# Reading an antibody interface, one mutation at a time

Our target is a DUF1828 domain-containing protein from Carnobacteriaceae: MAQRNSLDNKVKNTTKYSYIVDCIDKQVHLLVDARDVFYNADDEIDCPLDVVLRKNNYTLQDLMNWDAREIRFIQIIDGNETILNSFSLDVNL

Our starting binder is an antibody Fv: VH: QITLKESGPTLVKPTQTLTLTCTFSGFSFKSPLVNISWIRQPPGKALEWLASIQAKDTKVYNPSLKSRLTVTKDTSKNQVVLTMTNMDPVDTATYYCARFDLGYADYWGQGTLVTVSS VL: DIQMTQSPSSLSTSVGDRVTITCRASQDINKFVAWYQQKPGKAPKLLIYDASTLQSGVASRFSGSGSGTDFTFTISSLQPEDVATYFCQQYDSPYYTFGQGTKLEIK

Here is the predicted structure of the unmutated complex.
């Protein structure tokens, strides 16, 4: 018989999403509410960044204070990360 | 000073496609948090949100109208374009574009009345 | 989607009176409610966001309160220039929805 804890892990396929903000000296992980993840107008999995920042109690000023350089929208399936979208903040904010 | 202005036809025949342009100034689409949205209001009725577009081309459509809507942007012209297909007399409304700041609209265009009539 | 039910649909009262308008959300929307004023032929004007935060430049007689599903908008002392339609908007969801509005008149 397969191990009970290993079977439990293999049966639990969970899809999670995150925004990661890459700063000069740190990464900020933003919680993504699964209810805000949708198929956008181009039929791609998406989540509006302004909703995510608001629900994490952050603003544009926080991005500027962090000296944020890049923001990545990540899909996580069984610990495997896929970048769904990214953009650079090297343009003056 | 922040401004938005809607432009396009004021009269459309049933089944035709409506194209409206929102031209804005006083802010830049380079910010990742800029959200330009389209909202309509039939005469004497409630506001109905149609679509949103953000700087990184995140587009959100009202689910009840999704098959009829397209929103695009032209960053170089500070413009957002709404296209709505298969217009019907019930789509007669004032159409607004607005800037949303983390979910609420702090600046609105003056609106444009679009009449759908034979 | 999240429905916003606004009450009353219309209200007629006197200058100087306290005005109360309510919105009820079909589900918990935290504090993510805005209130707008719209005069005939004009675009809406933001008065309050995050349920209770007064927008810059808005008169202090306007206020808001509530969280979860029940939200209240108040004018402490009605002025003649406050004749308008008022409505709420939720933004807990990226699918924004509006209340049907309350038409406020002076009798």
């Amino acid at each position: 018989m397969a191990q009970r804890n290993s079977l439990d892990n293999k049966v639990k396929n969970t899809t999670k999403y995150s925004y990661i903000v890459d700063c000069i000296d740190k990464q900020v992980h933003l919680l993504v509410d699964a209810r805000d993840v949708f198929y956008n107008a181009d039929d791609e999995i998406d989540c509006p960044l302004d909703v995510v920042l608001r629900k994490n109690n952050y603003t544009l000023q926080d991005l500027m204070n962090w000296d944020a350089r890049e923001i990545r929208f990540i899909q996580i399936i069984d610990g495997n990360e896929t970048i769904l979208n990214s953009f650079s903040l090297d343009v003056n904010l | 000073q922040i401004t938005l202005k809607e432009s396009g036809p004021t009269l459309v025949k049933p089944t035709q496609t409506l194209t409206l342009t929102c031209t804005f100034s006083g802010f830049s689409f380079k910010s990742p948090l800029v959200n330009i949205s389209w909202i309509r209001q039939p005469p004497g009725k409630a506001l109905e949100w149609l679509a949103s577009i953000q700087a990184k081309d995140t587009k959100v459509y009202n689910p009840s109208l999704k098959s009829r809507l397209t929103v695009t942007k032209d960053t170089s012209k500070n413009q957002v374009v709404l296209t709505m297909t298969n217009m019907d007399p019930v789509d007669t409304a004032t159409y607004y574009c607005a800037r949303f700041d983390l979910g609420y609209a702090d600046y609105w265009g003056q609106g444009t009345l679009v009449t759908v009539s034979s | 989607d999240i429905q916003m039910t606004q009450s009353p649909s219309s209200l007629s009262t006197s200058v100087g009176d306290r005005v109360t308008i309510t919105c009820r959300a079909s589900q918990d929307i935290n504090k993510f409610v805005a209130w707008y004023q719209q005069k005939p032929g004009k675009a809406p004007k933001l008065l309050i966001y995050d349920a209770s935060t007064l927008q810059s430049g808005v008169a202090s007689r306007f206020s808001g309160s509530g969280s979860g599903t029940d939200f209240t908008f108040t004018i402490s002392s009605l002025q003649p220039e406050d004749v308008a339609t008022y409505f709420c908007q939720q933004y807990d969801s990226p699918y924004y929805t509006f209340g049907q509005g309350t038409k406020l008149e002076i009798k």

The site centres on a helix carrying target Leu49, Asp50, Leu53, Arg54 and Lys55. Target Pro48 sits just before it, and strands supply Phe38, Asp46 and Phe87. Numbering runs sequentially along each chain and follows no antibody scheme.

We work through a ranked series of variants, each made from the current lead and compared with it. Every structure and binding outcome here is computed, not measured.

## Round 1: Heavy-chain N35R

Heavy-chain Asn35, in CDR-H1, hydrogen-bonds to target Asp50. Would N35R disrupt binding to the target?

Result: Yes, predicted binding weakens, so asparagine stays. The variant cannot be placed reliably on the target, leaving no contacts to interpret. Arginine complements aspartate in charge but may be too long here.

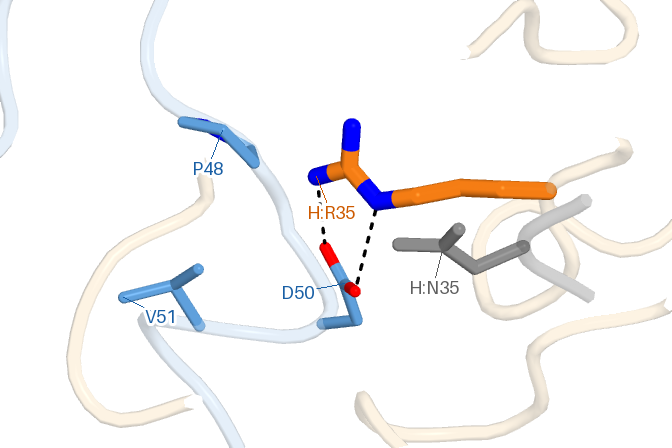
Heavy-chain N35R, with the old side chain gray, the new one orange, and target Pro48, Asp50 and Val51 blue. Dashes in these pictures mark polar contacts in a single prediction; the text counts only contacts that most of the models share.

## Round 2: Heavy-chain S31I

Heavy-chain Ser31, in CDR-H1, only grazes target Leu60 and Leu93. Does the S31I variant hold on more tightly?

Result: Seemingly not; its modelled grip stays similar, and we keep serine. Isoleucine merely brushes target Leu60. Elsewhere, heavy-chain Lys66 gains a salt bridge to target Asp43, while heavy-chain Thr58 loses its hydrogen bond to target Asp46.

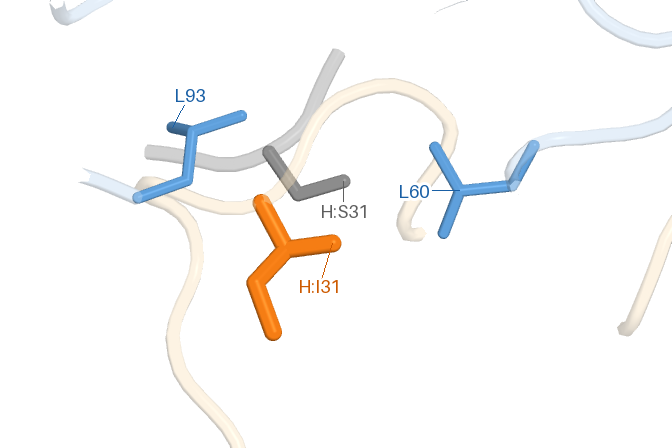
Heavy-chain S31I beside target Leu60 and Leu93.

## Round 3: Heavy-chain P32V

Heavy-chain Pro32, in CDR-H1, rests against target Leu49, Phe87, Leu89 and Leu93. Could you tell me whether P32V is likely to hurt the interaction?

Result: No, the predicted interaction stays about the same, and proline remains. Valine covers the same patch except target Leu93, suggesting that either compact, nonpolar residue serves.

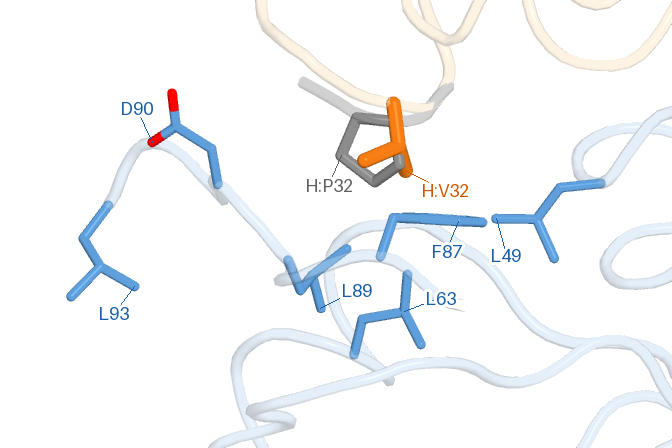
Heavy-chain P32V with target Leu49, Phe87, Leu89 and Leu93.

## Round 4: Heavy-chain Q54Y

Heavy-chain Gln54, in CDR-H2, lies against target Pro48 and hydrogen-bonds to target Asp50. Would Q54Y disrupt binding?

Result: No, it enhances predicted binding and joins the current lead. Tyrosine preserves both contacts and also presses against target Asp50, so its ring probably adds useful surface without sacrificing polar bonding. Heavy-chain Lys56 gains a hydrogen bond to the backbone of target Ser88, and light-chain Pro94 meets target Phe38, though heavy-chain Asn35 loses its bond to target Asp50.

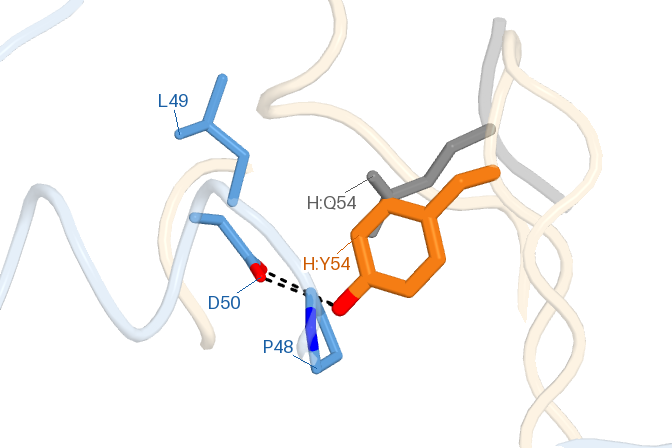
Heavy-chain Q54Y with target Pro48, Leu49 and Asp50.

## Round 5: Heavy-chain N35Y

Heavy-chain Asn35 now makes only glancing contact with target Asp50. Does the N35Y variant hold on more tightly?

Result: Seemingly not; its computed grip loosens sharply, and we discard it. Again, no trustworthy bound arrangement emerges. Since arginine also fares poorly, this position may lack room for large side chains.

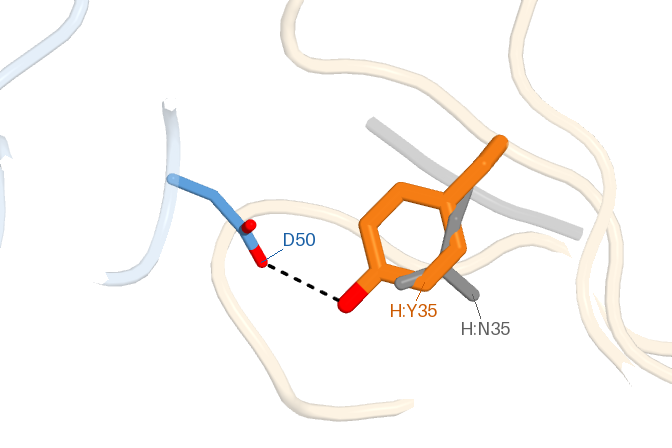
Heavy-chain N35Y beside target Asp50.

## Round 6: Light-chain D28Y

Light-chain Asp28, in CDR-L1, has no consistent partner on the target. Would you expect D28Y to hurt the interaction?

Result: No, predicted binding is about the same, and aspartate stays. Tyrosine finds no lasting contact either, so this position probably lies outside the working interface. Heavy-chain Lys56 loses its bond to target Ser88 without evident cost.

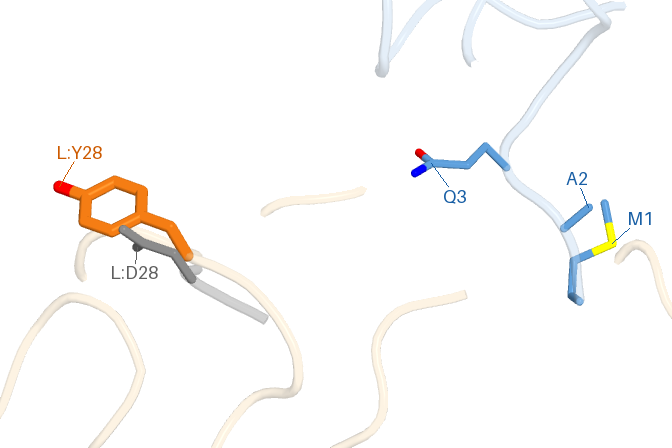
Light-chain D28Y with target Met1, Ala2 and Gln3.

## Round 7: Light-chain S93T

Light-chain Ser93, in CDR-L3, also lacks a persistent target contact. Would S93T disrupt binding?

Result: No, modelled binding looks undisturbed, and the current lead stands. Threonine likewise remains unengaged, so its extra methyl group apparently has little to act on.

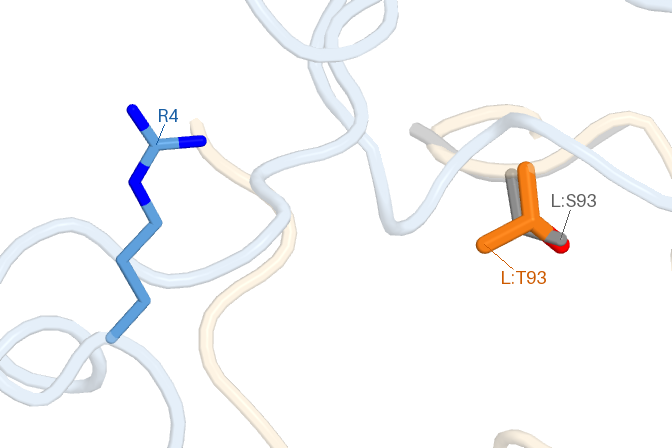
Light-chain S93T with target Arg4.

## Round 8: Heavy-chain L33G

Heavy-chain Leu33, in CDR-H1, nestles among target Leu49, Asp50, Leu53 and Leu60. Does the L33G variant hold on more tightly?

Result: Seemingly not; its predicted grip loosens, so leucine stays. The antibody adopts a different pose, with glycine offering only a backbone hydrogen bond to target Asp50. Removing the side chain probably removes a hydrophobic anchor.

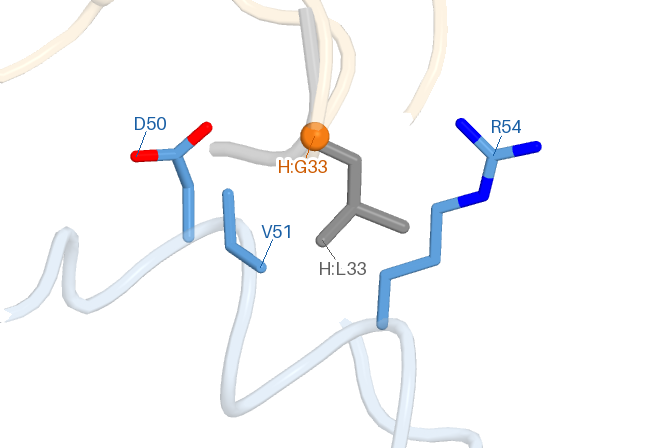
Heavy-chain L33G, with the old binder laid onto the new pose, beside target Asp50, Val51 and Arg54.

## Round 9: Light-chain D92Y

Light-chain Asp92, in CDR-L3, forms a salt bridge and a backbone hydrogen bond with target Lys55. Could you say whether D92Y is likely to hurt the interaction?

Result: No, it is predicted to help greatly, and it joins heavy-chain Q54Y in the current lead. Tyrosine lies against target Lys55, and the pose shifts. Heavy-chain Thr58 now meets target Pro48, and light-chain Pro94 meets target Asp36. Heavy-chain Lys56 loses its bond to target Ser88, while heavy-chain Lys59 and Tyr61 leave target Ala41. An aromatic ring can cover lysine's long hydrocarbon stem, which, together with the shift, may outweigh the lost charge pair.

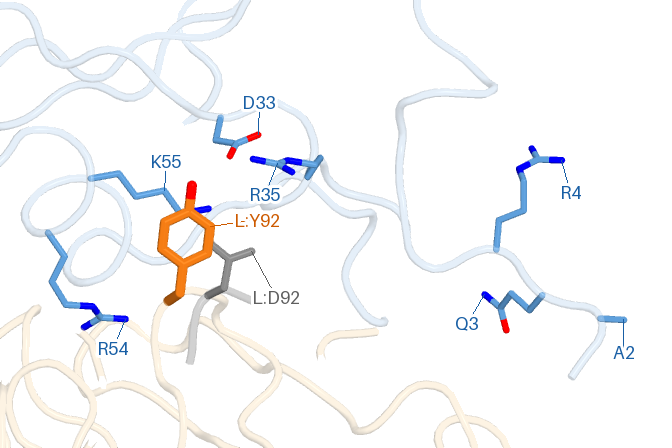
Light-chain D92Y with target residues including Asp33, Arg35, Arg54 and Lys55.

## Round 10: Light-chain S93D

Light-chain Ser93 now skims target Asp36, Val51 and Arg54. Would S93D disrupt binding?

Result: Yes, computed binding weakens, and serine stays. This happens although aspartate forms a salt bridge with target Arg4, which light-chain Tyr95 also now contacts. Uncharged threonine is tolerated in the earlier lead, so the cost may come from placing negative charge near target Asp36.

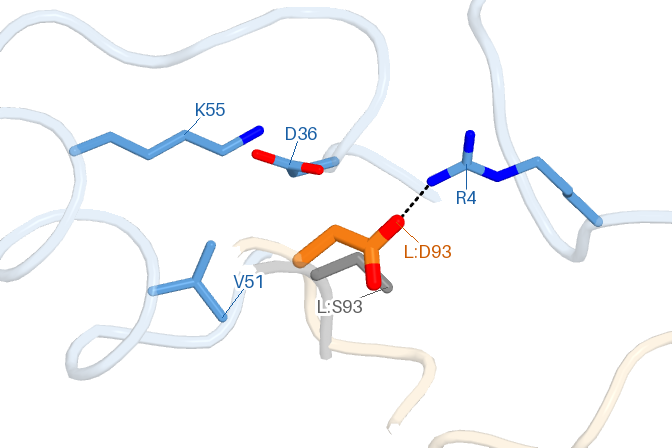
Light-chain S93D with target Arg4, Asp36, Val51 and Lys55.

## Round 11: Light-chain Y92E

Light-chain Tyr92 leans on target Lys55. Does the Y92E variant hold on more tightly?

Result: Seemingly not; its modelled grip is far looser, so we retain tyrosine. Glutamate engages target Lys55 through packing, a salt bridge and a backbone hydrogen bond, but it also approaches target Asp33. Repulsion there and loss of the ring plausibly contribute, and both acidic residues tried here rank far below tyrosine.

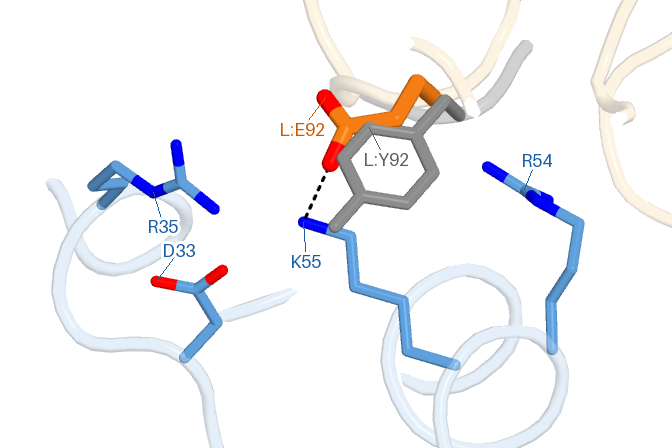
Light-chain Y92E with target Asp33, Arg35, Arg54 and Lys55.

## Round 12: Heavy-chain T58K

Heavy-chain Thr58, in CDR-H2, hydrogen-bonds to target Asp46 and fits against both it and target Pro48. Do you think T58K is likely to hurt the interaction?

Result: Yes, it is predicted to hurt badly, and threonine stays. Lysine contacts target Asp46 and forms a salt bridge, but threonine's hydrogen bond and its contact with target Pro48 disappear. A short, close-fitting polar group seems more valuable here than an opposite charge.

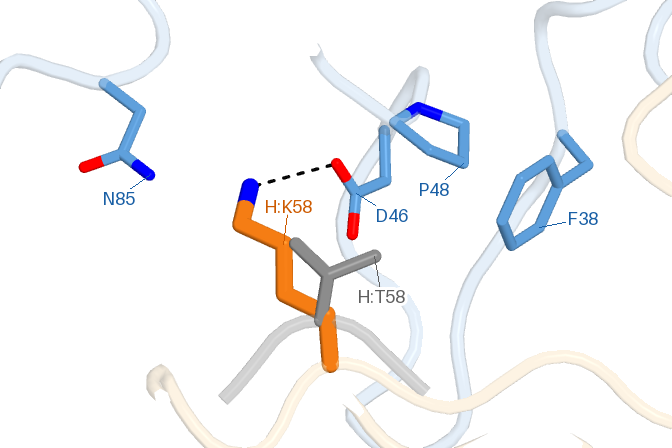
Heavy-chain T58K with target Phe38, Asp46, Pro48 and Asn85.

## Round 13: Heavy-chain G103A

Heavy-chain Gly103, in CDR-H3, has only faint contact with target Asp50 and Arg54. Would G103A disrupt binding?

Result: Yes, predicted binding suffers, and we keep glycine. Alanine's contacts are equally faint, while neighbouring heavy-chain Leu102 loses its backbone hydrogen bond to target Arg54. Even a methyl group may disturb this loop's shape.

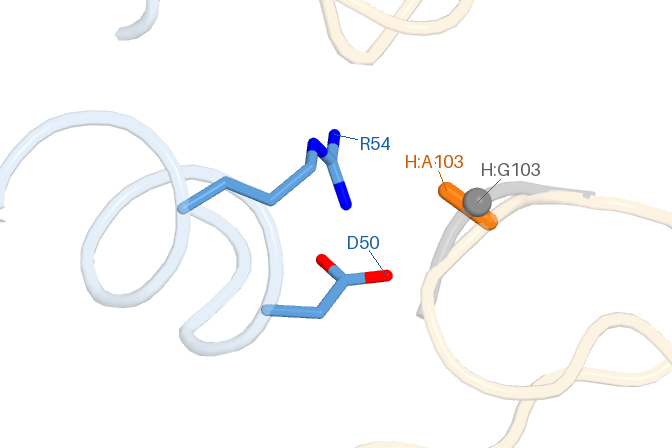
Heavy-chain G103A beside target Asp50 and Arg54.

## Round 14: Heavy-chain G103N

Heavy-chain Gly103 still sits just within reach of target Asp50 and Arg54. Does the G103N variant hold on more tightly?

Result: Seemingly not; its computed grip loosens greatly, so glycine remains. Asparagine hydrogen-bonds to both residues and presses on target Asp50, so the contacts do not explain the loss. Taken with alanine, this suggests the loop needs glycine's small size or backbone freedom.

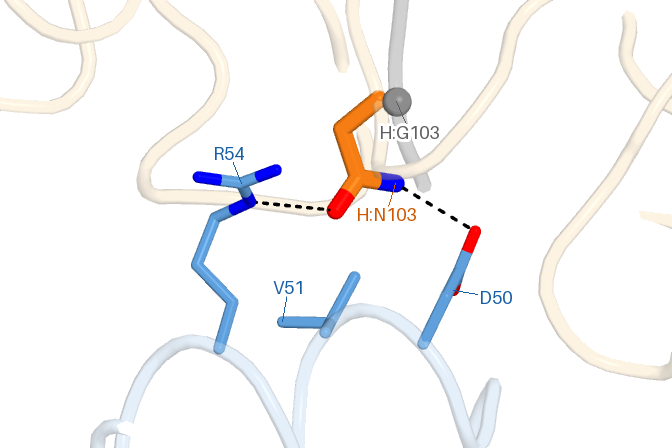
Heavy-chain G103N with target Asp50, Val51 and Arg54.

## Round 15: Heavy-chain L102M

Heavy-chain Leu102, in CDR-H3, rests on target Asp50 and makes a backbone hydrogen bond to target Arg54. Could you tell me whether L102M is likely to hurt the interaction?

Result: No, it is expected to help, and it enters the current lead. Methionine preserves both contacts and adds packing against target Arg54. Its flexible, unbranched side chain probably follows the arginine more closely.

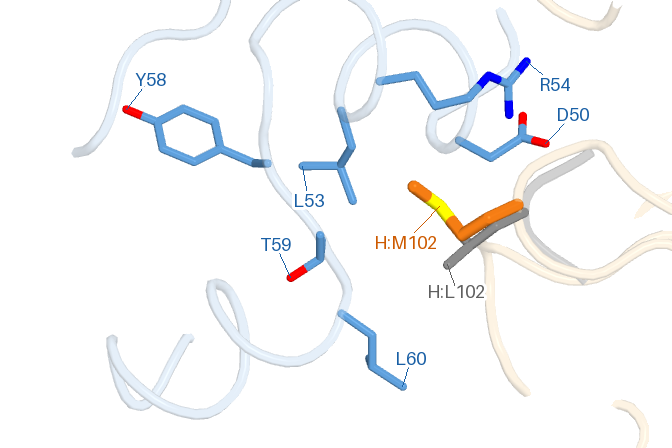
Heavy-chain L102M with target residues including Asp50, Leu53, Arg54 and Leu60.

## What does this target want from a binder?

The best design overall combines heavy-chain Q54Y/L102M with light-chain D92Y. It ranks far above the start in predicted binding, and its interface is modelled with confidence.

Its sequence is: VH: QITLKESGPTLVKPTQTLTLTCTFSGFSFKSPLVNISWIRQPPGKALEWLASIYAKDTKVYNPSLKSRLTVTKDTSKNQVVLTMTNMDPVDTATYYCARFDMGYADYWGQGTLVTVSS VL: DIQMTQSPSSLSTSVGDRVTITCRASQDINKFVAWYQQKPGKAPKLLIYDASTLQSGVASRFSGSGSGTDFTFTISSLQPEDVATYFCQQYYSPYYTFGQGTKLEIK

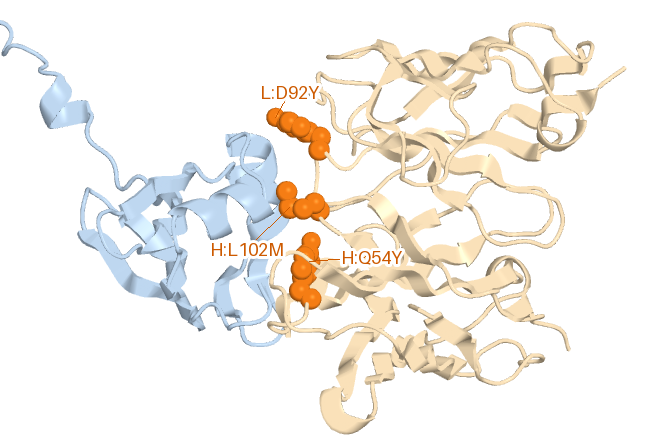
The final complex, with the target pale blue, the binder pale orange, and the side chains of heavy-chain Q54Y/L102M and light-chain D92Y as orange spheres.

The predictions favor close packing by uncharged side chains around the target's charged helix. Heavy-chain Tyr54 offers target Asp50 a ring and a hydrogen bond. Flexible heavy-chain Met102 joins aromatic light-chain Phe32 and Tyr91 around target Arg54, while light-chain Tyr92 covers target Lys55.

Around that core, they favor hydrophobic heavy-chain Leu33 against target Leu49, Leu53 and Leu60, proline or valine at heavy-chain position 32 near target Phe87, and short, polar heavy-chain Thr58 at target Asp46.

They disfavor bulk at heavy-chain position 35, stripping the side chain from heavy-chain Leu33, replacing heavy-chain Gly103, lysine at heavy-chain position 58, and acids at light-chain positions 92 and 93. In these models, a new salt bridge or hydrogen bond is no guarantee of tighter binding, so check the fit and the neighbouring charges first.